# Mutating a nanobody against a Bacteroidota protein

The target was a large polyvalent protein associated domain-containing protein from Bacteroidota, possibly just one domain of it.

Target sequence: MKIRIKGNSVRFRLTKTEVEELCSKGAIEEVTHFKNKPFAYAVKRTTKEGIHATFEQDAITLHVDERLLDGWNHNDKVGFDHAEKIDSETTLSILLEKDFVCLDERLEDQSDNYPNPKMESQY

Starting nanobody sequence: QVQLVESGGGLVQAGDSLRLSCAASGRTFGIYEMGWFRQAPGKERERVASINSYSGSTDYADSVKGRFTISRDNAKRTLYLQMNTLKPEDTAVYYCAALDLTGKTYWGQGTQVTVSS

Structure prediction before any mutation:
């Protein structure tokens, strides 16, 4: 599972197996171990409408409406975004998406990534 | 709905450059990725280059790396393909495409690029 933090934005990318685990078990989590303490990032199913992010106890969690996740492991939906208003001047941009295979050469193992989206004509 | 209109195609000689443009109009909210595809006669349509709308990351087919550059101007809602050092093998109809978060793909009508020896 990949997390990207850039400015006031958070982006989660999930492989096939990770999307399957999220949809079937309602959660997926990864931990990065530092000398003094662990840092966690997770995606969790919720009954609350929409998608939102929390940062508690050294963990970033995306909470995703179960209705959005319904069938996501078997459909063509790329992902979900939300612009969460934090205050009058601050918005957190959220993106949860499938991790797709790149055309460029990469050092990482992409064998569990989704195939590149086939952008076919609807005609 | 997103509407895509390509321009900048034409007939050029090998070694020449061309810049393709794709004007996007209508609802551009929720566009995940934009790209250029091409189809030569008797061949399957192939992905040439793409740019992610959220990260700005680009991706290229091996056959065009170092020669083609994808870019966008968000203020003008325009996608570009700069094609340098054109070869006869680059002769194709070039299509602009957009993928939204729901998995729906939108296509332009295409622009012909012909590269003569």
């Amino acid at each position: 599972m990949k997390i990207r933090i850039k400015g006031n934005s958070v982006r989660f990318r999930l492989t096939k197996t990770e999307v399957e685990e999220l949809c079937s078990k309602g959660a997926i989590e990864e931990v990065t171990h530092f000398k003094n303490k662990p840092f966690a990032y997770a995606v969790k199913r919720t009954t609350k409408e929409g998608i939102h992010a929390t940062f508690e106890q050294d963990a970033i969690t995306l909470h995703v409406d179960e209705r959005l996740l319904d069938g996501w492991n078997h459909n063509d939906k790329v992902g979900f975004d939300h612009a969460e208003k934090i205050d009058s001047e601050t918005t957190l941009s959220i993106l949860l998406e499938k991790d797709f295979v790149c055309l460029d050469e990469r050092l990482e193992d992409q064998s569990d990534n989704y195939p590149n989206p086939k952008m076919e004509s609807q005609y | 709905q997103v509407q895509l209109v390509e321009s900048g195609g034409g007939l050029v000689q090998a070694g020449d450059s061309l810049r393709l443009s794709c004007a996007a109009s209508g609802r551009t909210f929720g566009i995940y990725e934009m790209g250029w595809f091409r189809q030569a006669p008797g061949k399957e349509r192939e992905r040439v280059a793409s740019i992610n709308s959220y990260s700005g990351s680009t991706d290229y087919a091996d056959s065009v790396k170092g020669r083609f550059t994808i870019s966008r101007d968000n203020a003008k809602r325009t996608l570009y393909l700069q094609m340098n050092t054109l070869k006869p093998e680059d002769t194709a109809v070039y299509y602009c495409a957009a993928l939204d978060l729901t998995g729906k793909t939108y296509w332009g009508q295409g622009t012909q690029v012909t590269v003569s020896s």

The site combined β-strands, carrying the target's Arg4, Arg11, Asp81 and Leu95, with loops around its Val78, Leu103 and Met119. The nanobody's binding loops, CDR1 to CDR3, met the strands and nearby loops, while its framework residues Phe37 and Trp107 lay against target Met119. Numbering runs sequentially along each chain and follows no antibody scheme.

All structures and effects here were computed rather than measured, with a structure prediction model scoring each interface.

## N52D + G103K

In the starting binder, Asn52 in CDR2 grazed target Arg11, and Gly103 in CDR3 brushed the target's Asp76, Lys77 and Val78.

The variant ranked far lower than the start, and the model could not place it reliably. A lysine may not fit where glycine sat beside the target loop, but either mutation could have been responsible.

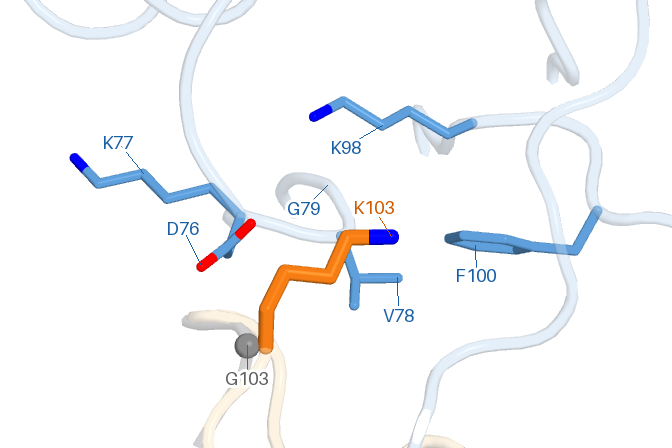
G103K overlaid on the earlier pose, with the old residue in gray, the new one in orange and target residues including Asp76, Lys77 and Val78 in blue. Here and below, any dashes link polar atoms that lie close in one sampled model; a bond that most other predictions lack is treated as absent in the text.

## Y54F + S55D + D59E

All three mutations fell in CDR2. Tyr54 had hydrogen-bonded to target Asp81 and touched Leu95, while Ser55 only skimmed the target's Arg4 and Arg11. Asp59 had lain against target Cys102 and Leu103, bonding to that loop's backbone close to the like charge of Asp104.

This variant was predicted to bind more tightly and became the running best.

Phe54 settled against the target's Ser9, Val10, Arg11, Ser93, Ile94 and Leu95, a strand surface that plausibly suited a ring without a hydroxyl. Asp55 formed salt bridges with target Arg4 and Arg11, and the longer Glu59 reached target Arg106. Together these gains seem to have outweighed the hydrogen bonds lost by the binder's Tyr60 and Trp107.

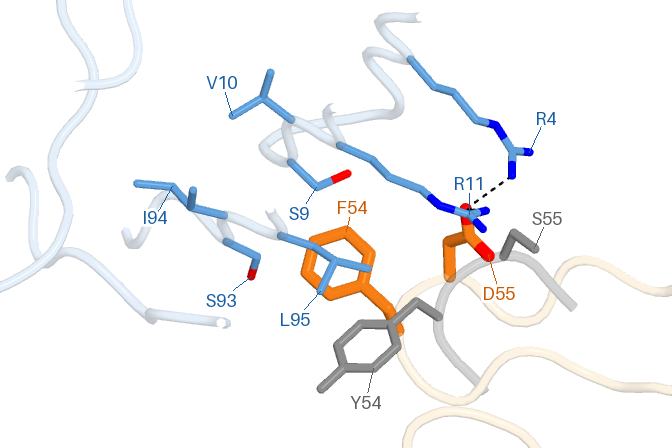
Y54F and S55D beside target Arg4, Ser9 to Arg11, and Ser93 to Leu95.

## F54M + A98E

Methionine replaced the binder's Phe54 on the target strands, and glutamate replaced Ala98, a CDR3 residue with no lasting target contact.

By the score, the result was far inferior to the running best, and its binding geometry was uncertain. A flexible methionine may cover the strands less well than a flat ring, or the new charge may have disturbed the base of CDR3.

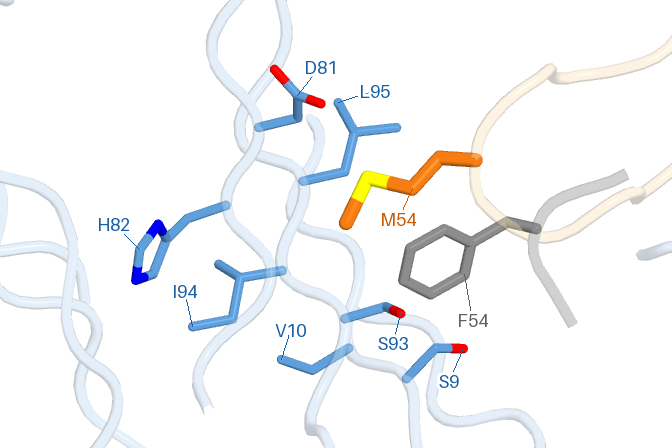
F54M near target Ser9, Val10, Asp81 and Leu95.

## S50I + L101F

Ser50 in CDR2 had scarcely reached target Leu103. Leu101 in CDR3 had rested on the target's Gly79 and Asp81 and shared a backbone hydrogen bond with its Val78.

The pair was predicted to strengthen binding, and both mutations were carried forward.

Ile50 now packed against target Leu103. Phe101 kept the backbone bond and spread across the target's Val78, Gly79, Phe80, Asp81 and Leu95. Elsewhere, binder Asp62 gained a hydrogen bond to the backbone of target Glu105, while binder Glu59 lost its salt bridge. Burying more nonpolar surface was the likely benefit, though neither mutation was tested alone.

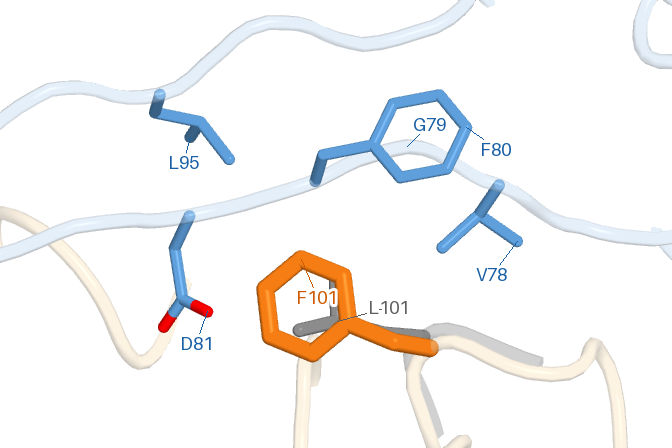
L101F with target Val78, Gly79, Phe80, Asp81 and Leu95.

## Y32Q + G103R

Tyr32 in CDR1 had nestled against the target's Val78, Glu97 and Phe100, with a hydrogen bond to Glu97. Binder Gly103 had lightly touched target Asp76 and Val78.

Predicted binding was much weaker, and no dependable complex emerged. Glutamine can form hydrogen bonds but offers no aromatic face, and arginine may have crowded the target loop.

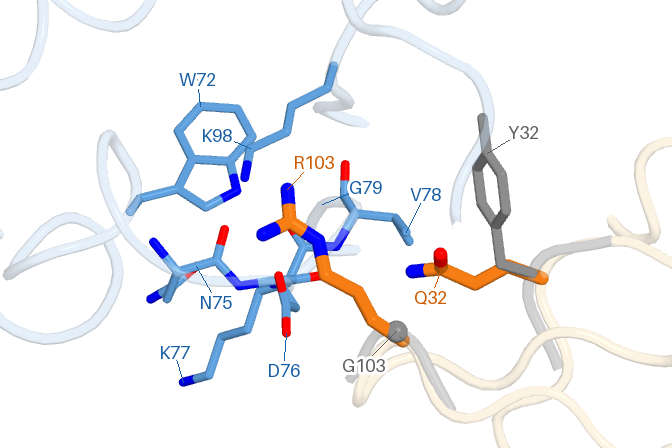
Y32Q and G103R overlaid on the earlier pose, near target Trp72, Asp76, Val78 and Lys98.

## G103K + K104N + T105M

This stretch of CDR3 lay at the fringe of the interface. Gly103 skirted target Asp76 and Val78, Lys104 had no consistent partner, and Thr105 just reached target Lys118 and Ser121.

The variant ranked far below the running best and could not be positioned with confidence. The sparse original contacts did not explain this, although a need for glycine's small size or flexibility at binder position 103 would fit.

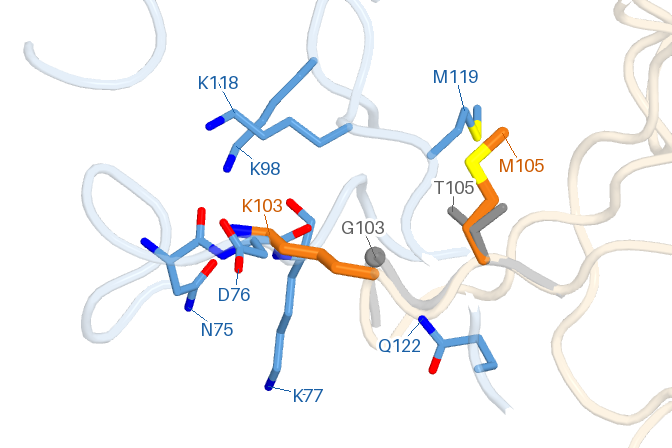
T105M and G103K superimposed on the earlier pose, near target Asp76, Lys77, Lys118 and Met119.

## D55Q + T102N + T105A

Binder Asp55 had salt-bridged to target Arg4 and Arg11. The two CDR3 threonines had made only glancing contacts, Thr102 with target Asp76 and Lys77, and Thr105 with target Lys118 and Ser121.

These mutations were predicted to weaken binding greatly, leaving the pose unresolved. Removing the negative charge beside two arginines was the most obvious suspect, though the threonines may also have helped shape CDR3.

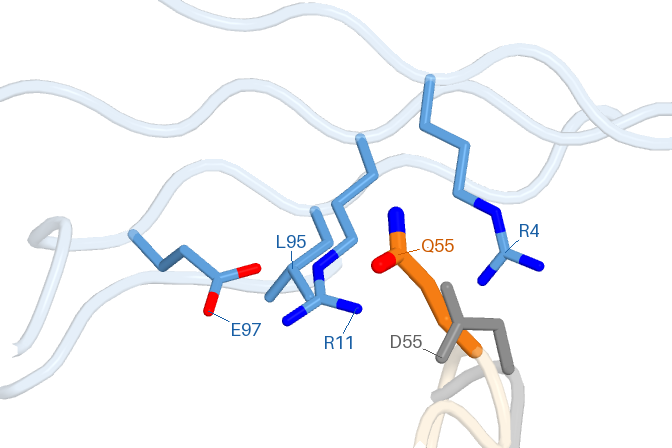
D55Q overlaid on the earlier pose, with target Arg4, Arg11, Leu95 and Glu97.

## Y32F + D55W + G103A

Here the binder gave up the Tyr32 hydroxyl near target Glu97, the Asp55 charge paired with target Arg4 and Arg11, and the glycine beside target Asp76 and Val78.

The combination was far inferior by the score, with no trustworthy pose. A bulky, neutral tryptophan cannot replace salt bridges, but its presence also made the two subtler mutations impossible to judge.

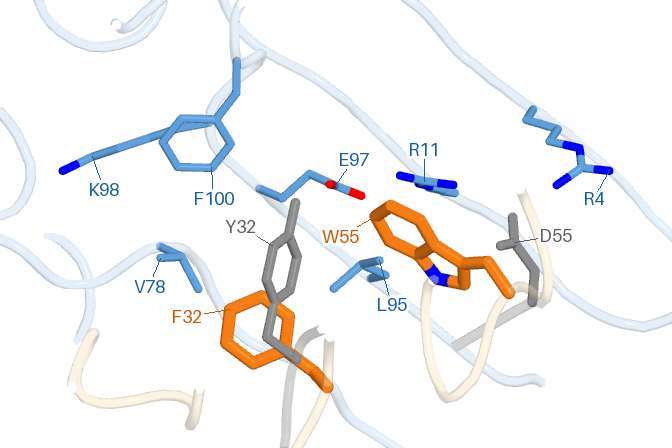
D55W and Y32F placed on the earlier pose, near target Arg4, Arg11, Glu97 and Phe100.

## G30S + S57E

Gly30 in CDR1 had made no regular contact with the target, whereas Ser57 in CDR2 had hydrogen-bonded to target Arg11.

The variant ranked far lower, so the running best stood.

Glu57 nevertheless formed salt bridges with the target's Arg4, Arg11 and Arg13, and binder Leu99 picked up target Met119. Meanwhile, the binder's Ile50 and Glu59 both lost hold of target Leu103. That loss may have outweighed the new charge pairs. Replacing a glycine could also have reshaped CDR1, since glycine adopts backbone angles that other residues resist.

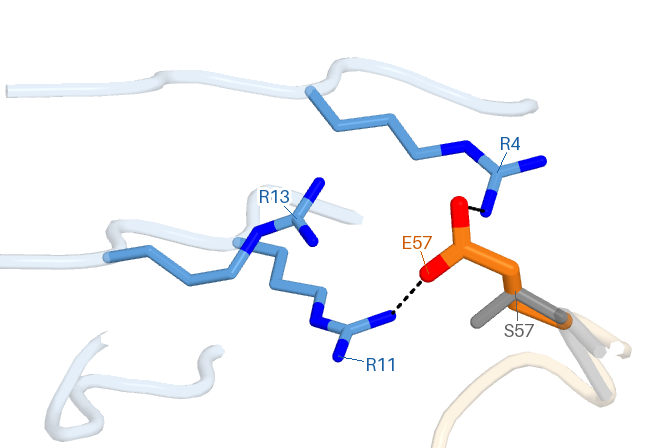
S57E with target Arg4, Arg11 and Arg13.

## Y32T + I50L + T102Y

Binder Tyr32 had contacted target Val78, Glu97 and Phe100. Ile50 had leaned on target Leu103, and Thr102 had brushed target Asp76 and Lys77.

This design was predicted to bind much more weakly, and its placement was unreliable. Threonine was probably too small to stand in for the tyrosine ring, though altered branching at position 50 or added bulk at 102 could have contributed.

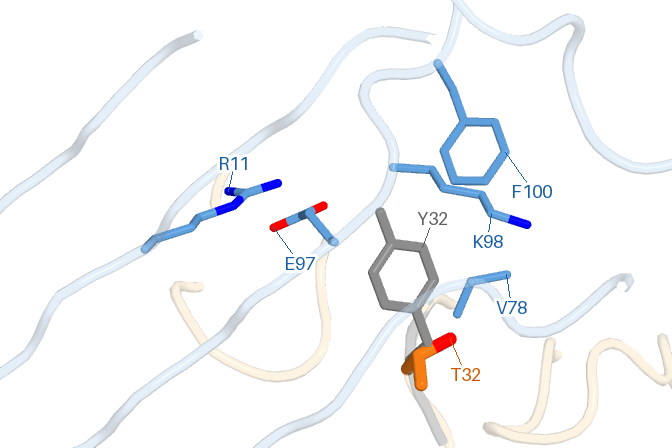
Y32T overlaid on the earlier pose, near target Val78, Glu97 and Phe100.

## F54M + E59Q + Y106H

Binder Phe54 had covered the target strands, and Glu59 had touched target Cys102 and Leu103, hydrogen-bonding to the latter's backbone. Tyr106 in CDR3 had no stable target contact.

The score put this variant far below the running best, without a credible complex to inspect. Methionine at position 54 again accompanied a large drop, consistent with a preference for the ring, but again it came with other mutations.

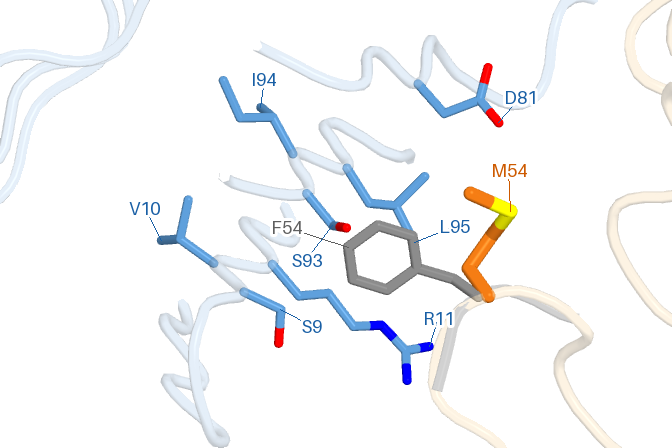
F54M superimposed on the earlier pose, among target Ser9, Val10, Arg11 and Leu95.

## F54Y + E59D

These mutations restored two starting residues, replacing the binder's Phe54 on the strands around target Val10 and Ile94, and its Glu59 beside target Leu103.

The reversal was predicted to weaken binding sharply, and the model found no convincing pose. Both residues had made contacts in the starting design, so context probably mattered. With Asp55 and Phe101 now in the binder, there may have been less room for a hydroxyl at 54, or the shorter acid at 59 may have fallen short of its partner.

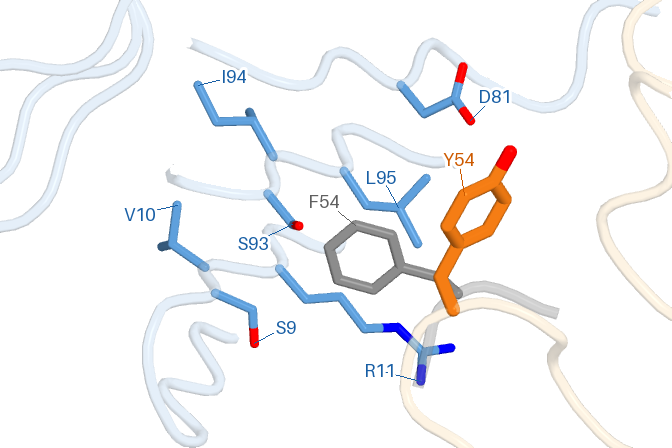
F54Y placed on the earlier pose, near target Val10, Asp81, Ile94 and Leu95.

## Y32I + D100K

Binder Tyr32 had supplied ring packing and a hydrogen bond to target Glu97, while Asp100 in CDR3 had only grazed target Val78.

The variant proved far inferior by the score, and its contacts could not be read with confidence. Isoleucine retained nonpolar character but neither the ring nor the hydroxyl, and the charge reversal might separately have unsettled CDR3.

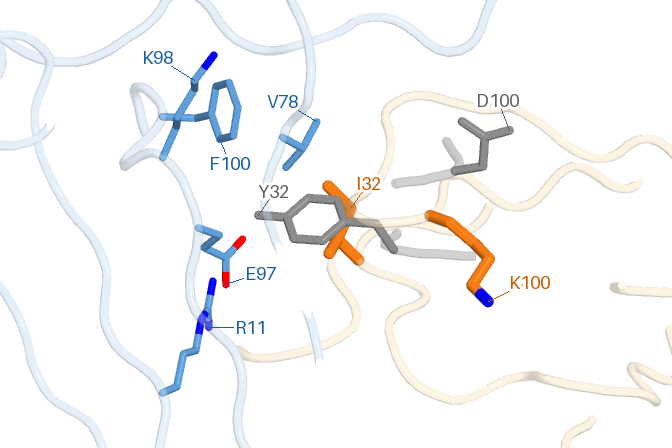
Y32I and D100K near target Arg11, Val78, Glu97 and Phe100.

## S57T + F101W + T105S

In the binder, Ser57 had bonded to target Arg11, Phe101 had lain across target Val78 to Asp81 and Leu95, and Thr105 had skimmed target Lys118 and Ser121.

Though each swap was chemically conservative, the variant ranked far lower and lacked a reliable pose. Tryptophan may have overfilled the space that suited phenylalanine, but the other mutations could not be ruled out.

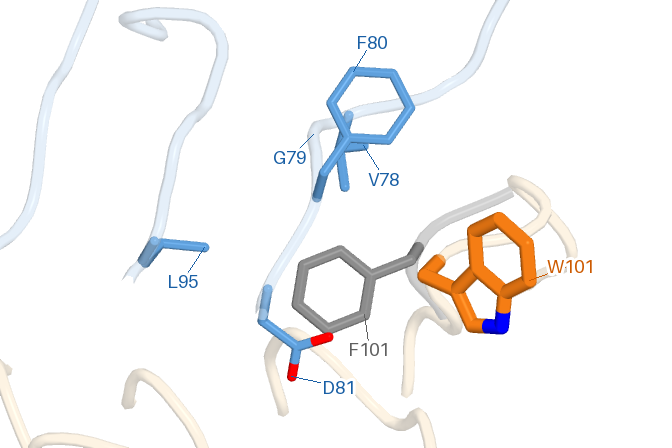
F101W overlaid on the earlier pose, with target Val78 to Asp81 and Leu95.

## F29T + S57E

Phe29 in CDR1 had no persistent contact with the target, and binder Ser57 had its hydrogen bond to target Arg11.

This pair was superior by the score and became the running best.

Thr29 likewise found no steady partner, while Glu57 formed salt bridges with the target's Arg4, Arg11 and Arg13. Those same bridges had appeared with G30S + S57E, but this time the contacts with target Leu103 survived. The contrast suggests that the accompanying CDR1 mutation decided the outcome, and that an acid at 57 suited the arginines provided the remaining interface held. Neither variant showed what S57E would do alone.

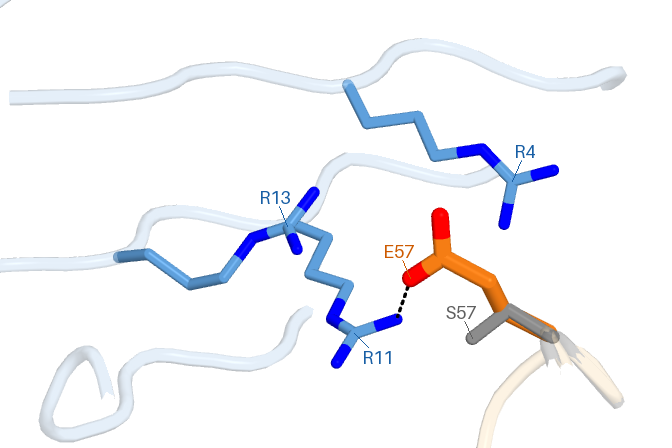
S57E beside the target's Arg4, Arg11 and Arg13.

## D55H + L99Y

Binder Asp55 had paired with target Arg4 and Arg11, and Leu99 in CDR3 had sat against target Val78 and Pro117.

The variant was predicted to bind far more weakly than the running best, with no well-defined pose. A mostly neutral histidine probably gave up the salt bridges, and tyrosine may have been too large for the leucine's place.

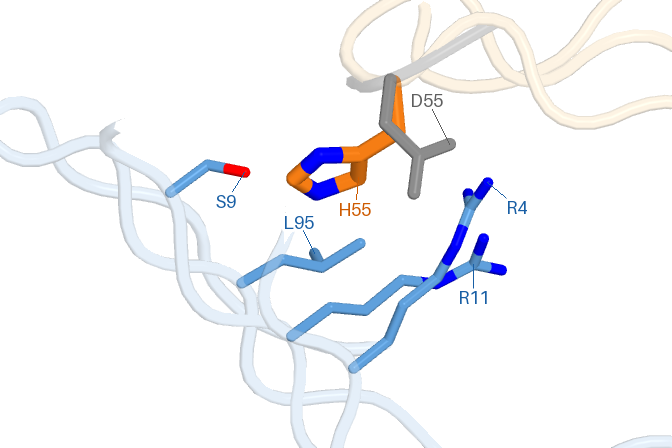
D55H superimposed on the earlier pose, with target Arg4, Ser9, Arg11 and Leu95.

## F29T + S50I + Y54F + S55D + S57E + D59E + L101F

The best design overall carried these seven mutations. It ranked far higher than the start, and its interface was predicted with confidence.

Final sequence: QVQLVESGGGLVQAGDSLRLSCAASGRTTGIYEMGWFRQAPGKERERVAIINSFDGETEYADSVKGRFTISRDNAKRTLYLQMNTLKPEDTAVYYCAALDFTGKTYWGQGTQVTVSS

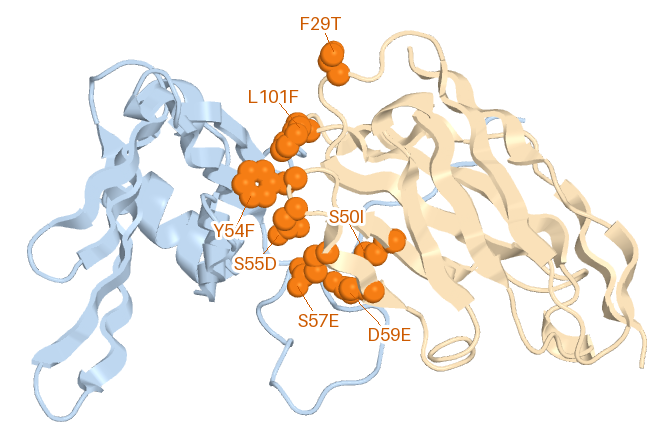
The whole final complex, with the target in pale blue, the binder in pale orange and side chains that differ from the start as orange spheres.

The predictions favored a binder that met the target's arginine cluster with acids and covered the neighboring surface with rings. In CDR2, that meant Asp55 and Glu57 facing the arginines, Phe54 on the strands, and nonpolar Ile50 together with backbone-bonding Glu59 at target Leu103. Around target Val78, they favored the binder's Tyr32, Leu99 and Phe101. The framework completed the modelled interface, with Phe37, Arg45 and Trp107 against target Met119, and Lys65 paired with target Asp104.

The predictions disfavored variants that replaced the binder's Tyr32 or Phe54, removed the charge at 55, enlarged Leu99 or Phe101, or put a side chain on Gly30 or Gly103. Because mutations always came in groups, these are patterns rather than isolated effects. Overall, the predictions favored adding salt bridges to the arginines while preserving the packing on target Leu103.